# A nanobody against the cell division protein ZapA

The surface of bacterial ZapA covered by this nanobody consisted of two helical stretches and a short loop, with aromatic side chains set among many charged ones. All structures and binding effects described here were computed, not measured.

Target sequence: MKSIKIKIYNREYNIKTDADEEYIHSLASFLEQRLKENTSQVIDLNIPYPLLLAVFKIADDFFRTKTELEEFKKRAEDRSKQLVQILDDALKNGDSRSAAPSEVSKPARQPGDQQEELFK

Starting nanobody: QVQLQESGGGLVQPGGSLRLSCAASGSTIRGRLVGWYRQVPGKERELVATIIFGSITYFADSARGRFTISRGNAKNTVYLQMNNLKPEDTAVYYCWSKRILARAEPTWGQGTQVTVSS

Folding the sequences together gives this model.
Amino acid sequence: MKSIKIKIYNREYNIKTDADEEYIHSLASFLEQRLKENTSQVIDLNIPYPLLLAVFKIADDFFRTKTELEEFKKRAEDRSKQLVQILDDALKNGDSRSAAPSEVSKPARQPGDQQEELFK
Amino acid sequence: QVQLQESGGGLVQPGGSLRLSCAASGSTIRGRLVGWYRQVPGKERELVATIIFGSITYFADSARGRFTISRGNAKNTVYLQMNNLKPEDTAVYYCWSKRILARAEPTWGQGTQVTVSS
């Protein structure tokens, strides 16, 4: 457990944690950014320590989820590139024999299109 | 595995500007914490700035207000724009990256020299 000093709005706080210092600074910067979005002026804010820890935990949950999303986006992009390559290879090798529109044509009309009435 | 290559260092006069680039290869920096450290000979490396998710940034007090950090849109590259440079900014600047939430060792670039002198 180490003590990491952070600053939010010109007040310093000491956070006892085993997490990386760089990560803790990223969480603190995120919190300060969110605070600035919700006030039109610089304020002298003294955050009670239990509240600060709770907000850090919420921010940590957000960062974990966003990291997973970014990794999922990468996997989806890689899969799309693989599919394009497979199709390009098939078109070059079997252009005359494989013009079948296999199962990549548009799916049947999806149920969600009528959801506009249900939600609006 | 991500690999990092810095560029853009050089000699500049006080008050001048430099833009450092950190090009990543081998893997994406998407979702990674990326940043810059600097080191003066005989001293420990010191954190300068970090960025994650393309928009959440941190700056050490020595850099705040003078430096900005950004990520290239479709590029796997992070930039450090250094303005109003001072002789105290003279150092080797290292790009650095780490996955958050995994206790993996950070990846370091080889460094680029920045020299601020008359």

Residues are numbered sequentially along each chain, not by an antibody scheme. The target's loop held D18 to D20, one helical stretch ran from E21 to Q33, and the other from D60 to E77. Each trial mutated the parent sequence, meaning the best design up to that point, and was compared with it.

## Trial 1

Y58P, in the nanobody's CDR2, reduced predicted binding. Y58 had packed against the target's H25, whereas the variant could not be placed with confidence. Proline removes the aromatic ring and constrains the backbone, and either could have mattered.

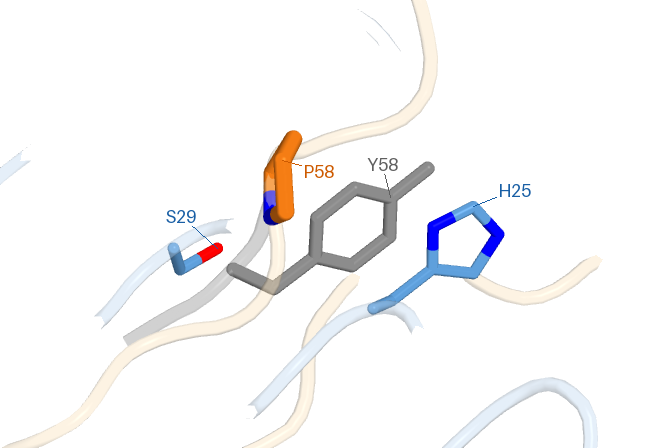
Y58P overlaid on the parent's pose near target H25 and S29, with the old side chain gray, the new one orange and target residues blue. Each close-up shows one of several predicted models, with close polar atoms joined by dashes; the discussion ignores those that don't recur across predictions.

## Trial 2

With F53I in CDR2, predicted affinity decreased sharply. The phenylalanine had rested against the target's F63 and K66, and isoleucine gave no reliable pose. Both are hydrophobic, so the loss suggested that this site needed the reach or flat face of a ring.

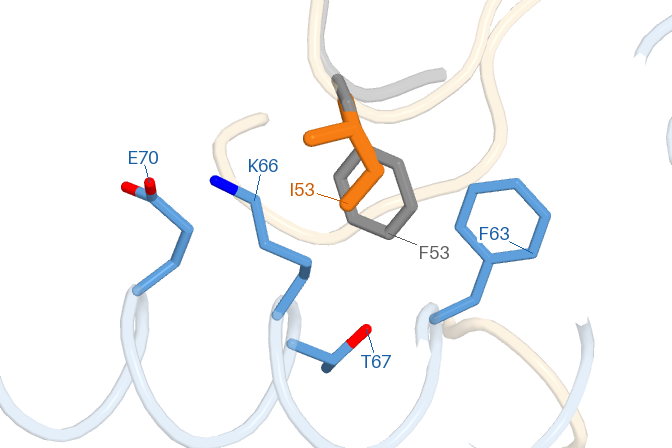
F53I beside target F63, K66, T67 and E70.

## Trial 3

F53L and T57R, both in CDR2, came out far behind in the prediction, and the binding pose was uncertain. Leucine again removed the ring facing the target's F63 and K66, while arginine added bulk where T57 had made a backbone hydrogen bond with the target's S29. Losing the ring might have sufficed, but the effects were not separated.

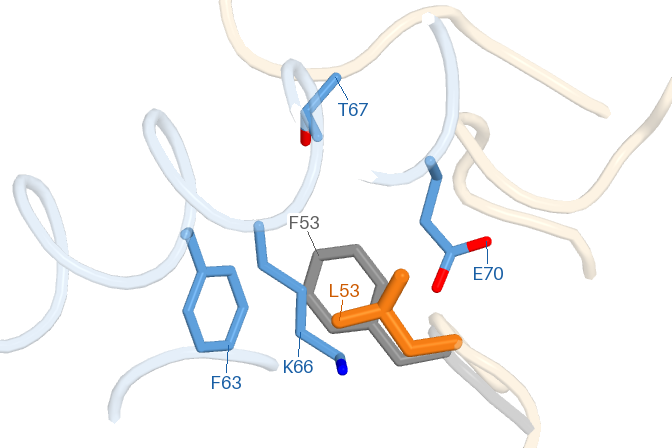
F53L overlaid on the parent's pose, with target F63, K66, T67 and E70.

## Trial 4

Y58S was predicted to weaken binding greatly. Serine kept a hydroxyl but lacked the ring that had met the target's H25, and no dependable pose emerged. Since serine does not constrain the backbone as proline does, the missing ring was the likelier common cause.

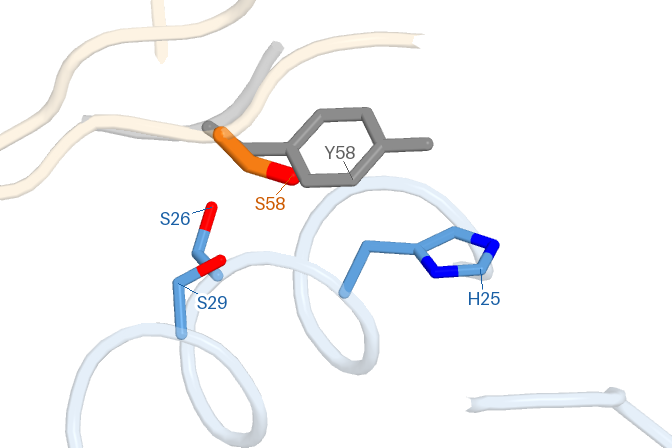
Y58S near target H25, S26 and S29.

## Trial 5

T28D, in CDR1, improved predicted binding and was carried into the parent sequence. Like threonine, aspartate packed against the target's K74, whose positive charge could suit it. However, it also lay near the target's negative E77, and the nanobody's R30 lost its salt bridge to E70. The contacts did not clearly explain the gain.

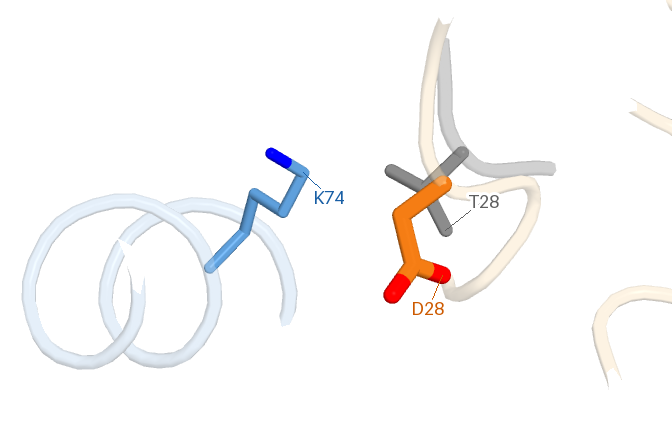
T28D beside target K74.

## Trial 6

G31A and L33I in CDR1, together with I56D in CDR2, made predicted binding much weaker and left the pose unresolved. In the parent, G31 had grazed the target's T67 and E70, L33 had packed on E22, and I56 had lain against F30 and F63. Placing a charge against those phenylalanines was plausibly costly, although the other mutations could have contributed.

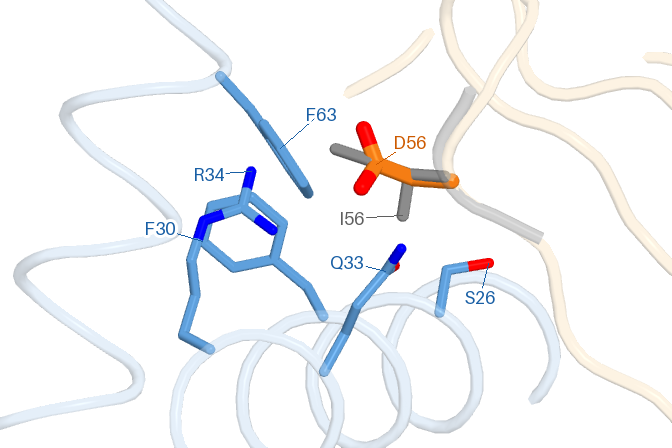
I56D among target S26, F30, Q33, R34 and F63.

## Trial 7

Predicted affinity decreased with D28T, S55D in CDR2 and I100V in CDR3. Position 28 still met the target's K74, and position 55 still only brushed Q33. The shorter valine kept isoleucine's contacts with the target's Y23 and F63 but not T67, and the nanobody's K98 stopped packing on D20. Both this thinner packing and the reversal of T28D may have played a part.

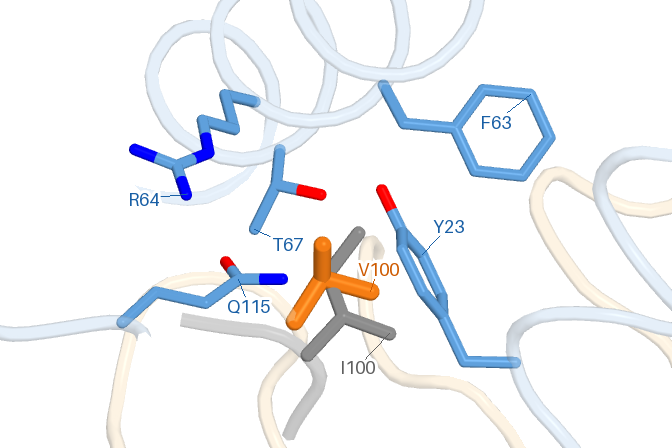
I100V with target Y23, F63, R64, T67 and Q115.

## Trial 8

G54D in CDR2, with I100P and A102P in CDR3, came out ahead in the prediction, and all three entered the parent sequence. Position 54 had no lasting target contact before or after. P100 kept the packing on the target's T67 but gave up that on Y23 and F63. Where A102 had made no stable contact, P102 packed on Y23 and formed a backbone-to-backbone hydrogen bond with D20.

The nanobody's K98 shifted its packing from D20 to E22 and gained a salt bridge there, I56 reached S29, and L101 lost touch with T67. The prolines may have held CDR3 in a shape suited to the target's loop, though neither was tested alone.

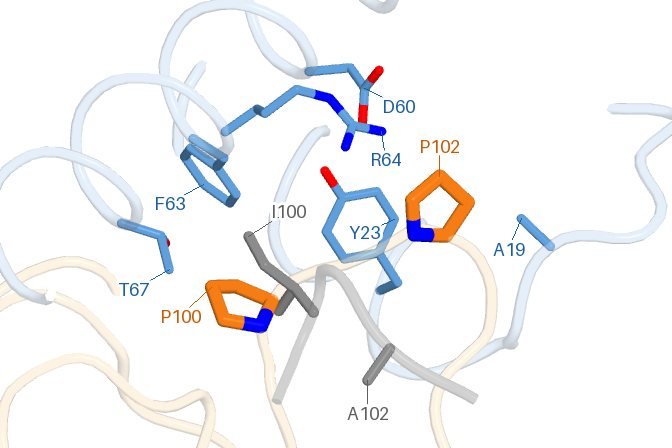
I100P and A102P with target A19, Y23, D60, F63, R64 and T67.

## Trial 9

Y58L, combined with R99S and A104F in CDR3, greatly reduced predicted binding, and no trustworthy pose was found. The parent had used these positions to pack on the target's H25, form a salt bridge with E71 and make a backbone hydrogen bond with D20, respectively. The result fitted a need for the ring at position 58, but did not isolate it.

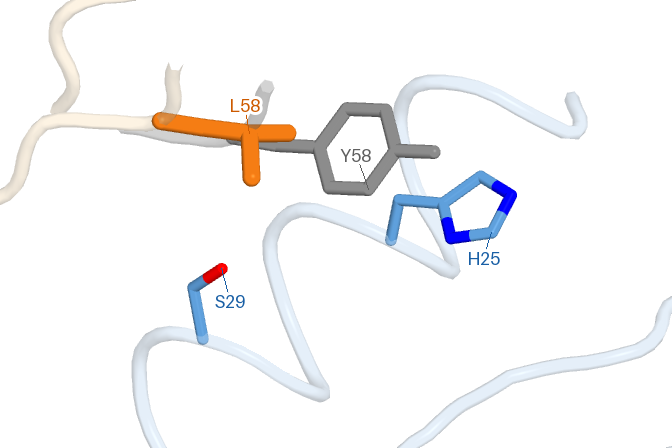
Y58L near target H25 and S29.

## Trial 10

D28S left predicted binding essentially unchanged, so the parent kept aspartate. Serine also packed on the target's K74, and the nanobody's R30 regained its packing and salt bridge with E70. A negative charge at position 28 therefore appeared dispensable.

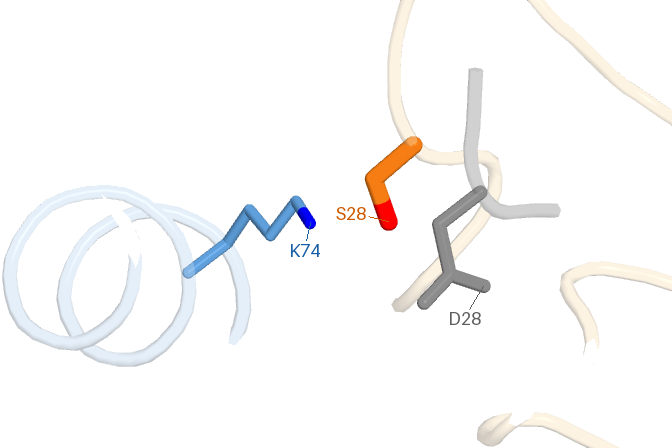
D28S beside target K74.

## Trial 11

For S55L and P102F together, predicted binding was far weaker, with no convincing pose. S55 had only skimmed the target's Q33, whereas P102 had packed on Y23 and hydrogen-bonded to the D20 backbone. The large phenylalanine may have crowded that close fit, making it the likelier cause.

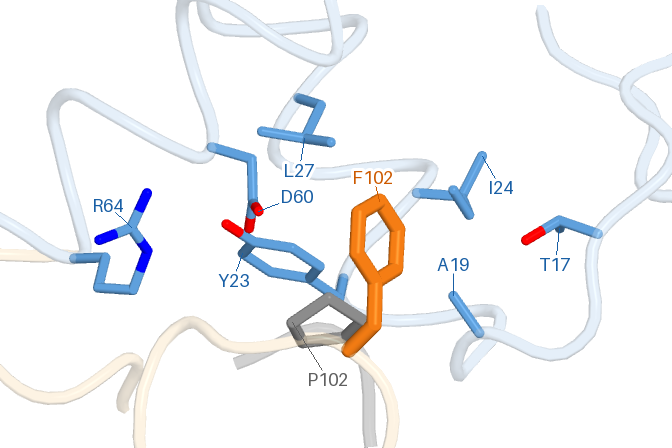
P102F among target T17, A19, Y23, I24, L27, D60 and R64.

## Trial 12

R99K made no appreciable difference to predicted affinity and was not kept. Arginine had formed a salt bridge with the target's E71, which lysine scarcely reached. That bridge seemed to contribute little, at least while the position stayed positive.

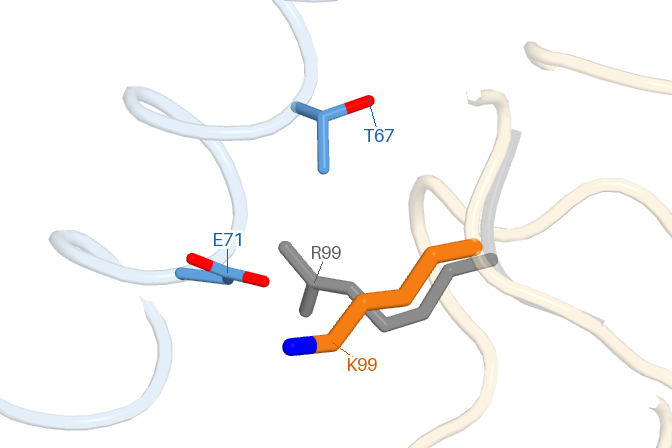
R99K near target T67 and E71.

## Trial 13

Predicted affinity increased with I29L in CDR1 and P106K in CDR3, and the pair joined the parent sequence. Neither old residue had held a steady target contact, nor did L29. K106, however, packed against the target's E22 and formed a salt bridge with it. The nanobody's R30 also gained packing on K74, and its framework Y37 a hydrogen bond to E21. Extra positive charge at this acidic patch was a plausible explanation, though I29L could have helped indirectly.

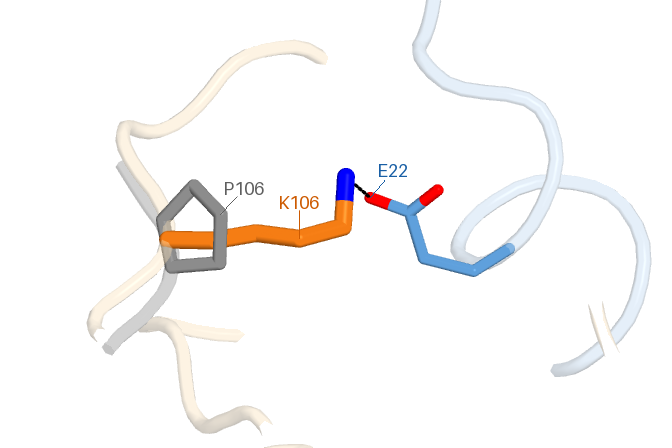
P106K beside target E22.

## Trial 14

S55L with L101P was predicted to weaken binding. Position 55 remained marginal to the target's Q33. L101 had packed on the target's R64, while proline packed on Y23 and made a backbone hydrogen bond with R64.

The nanobody's T50 gained a hydrogen bond to S26, and P100 gained packing on Y23 and F63. Against that, the hydrogen bonds from Y37 to E21, P100 to Y23 and P102 to D20 disappeared. A third consecutive proline may have bent CDR3 away from its earlier fit.

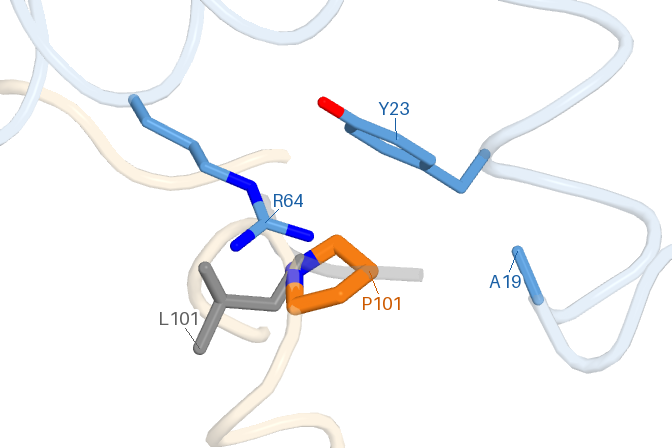
L101P with target A19, Y23 and R64.

## Trial 15

After T50S in CDR2, predicted binding was about the same, and threonine stayed. Serine lost threonine's faint contact with the target's E22, and the nanobody's L33 no longer packed on Y23. Neither contact appeared to matter much.

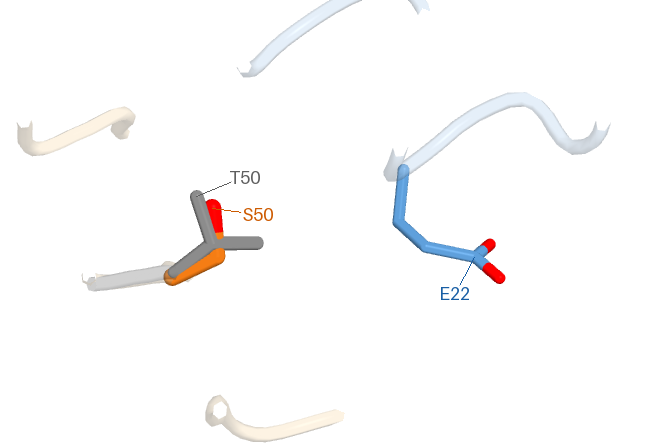
T50S near target E22.

## Trial 16

The CDR3 mutations K98H, P100Y and L101A came out far behind in the prediction. K98 had formed salt bridges with the target's D20 and E22, but histidine, which is usually neutral, offered only a hydrogen bond to D20. Y100 traded proline's hold on T67 and hydrogen bond to Y23 for packing on Y23 and R64 and a backbone hydrogen bond with R64. A101 hardly reached R64, where leucine had packed.

The nanobody's T50 gained a hydrogen bond to S26, but L33, Y37 and I56 lost contacts with S26, E21 and S29, respectively. Lost charge pairing and a reshaped loop probably both contributed.

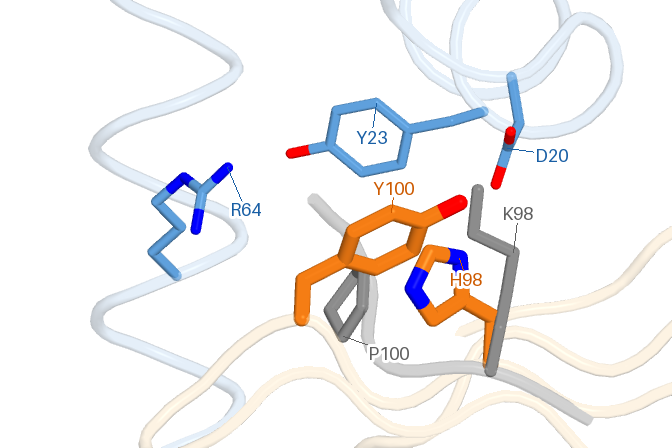
P100Y and K98H, with the parent overlaid on the variant's pose, near target D20, Y23 and R64.

## Trial 17

R103Q in CDR3 left predicted affinity effectively unchanged and was not adopted. Like arginine, glutamine packed on the target's D18 and hydrogen-bonded to its backbone, although the nanobody's P100 lost its hydrogen bond to Y23. A neutral hydrogen-bond donor seemed sufficient here.

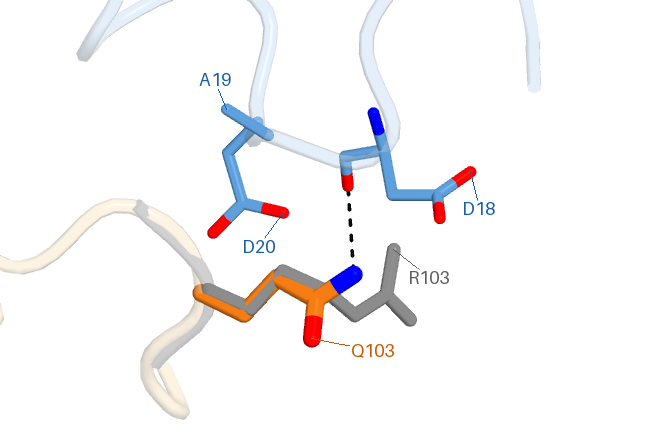
R103Q beside target D18, A19 and D20.

## What the predictions favored

The best design came from trial 13 and carried T28D, I29L, G54D, I100P, A102P and P106K. Its predicted binding was much stronger than that of the starting nanobody, and its interface was modelled with confidence.

Final nanobody: QVQLQESGGGLVQPGGSLRLSCAASGSDLRGRLVGWYRQVPGKERELVATIIFDSITYFADSARGRFTISRGNAKNTVYLQMNNLKPEDTAVYYCWSKRPLPRAEKTWGQGTQVTVSS

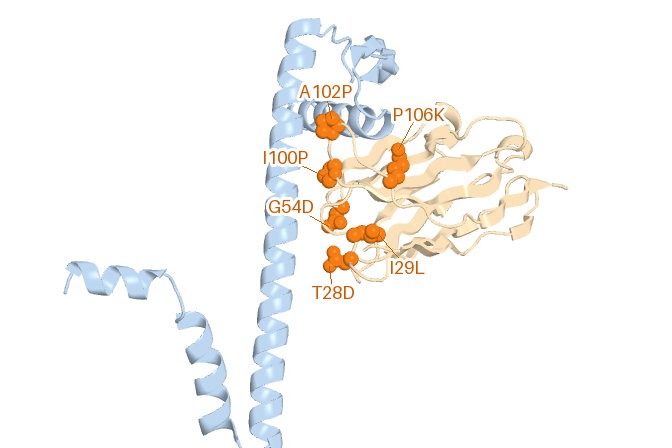
The final complex, with the target pale blue, the nanobody pale orange and side chains that differ from the start as orange spheres.

The predictions most clearly favored aromatic rings in CDR2: F53 against the target's F63 and K66, and Y58 against its H25. Evidence from combined mutations also favored a hydrophobic I56 against the target's F30 and F63, and lysines at nanobody positions 98 and 106 for the acidic patch formed by D20 and E22. In CDR3, the preferred arrangement had prolines at 100 and 102 flanking L101, which packed on the target's R64, and kept backbone hydrogen bonds to D20.

There was more latitude at nanobody positions 28 (aspartate or serine), 50 (threonine or serine), 99 (arginine or lysine) and 103 (arginine or glutamine). The predictions argued most directly against losing either CDR2 ring. Less certainly, they argued against a negative charge at 56, loss of the positive charge at 98, bulky aromatics at 100 or 102, and proline or alanine at 101.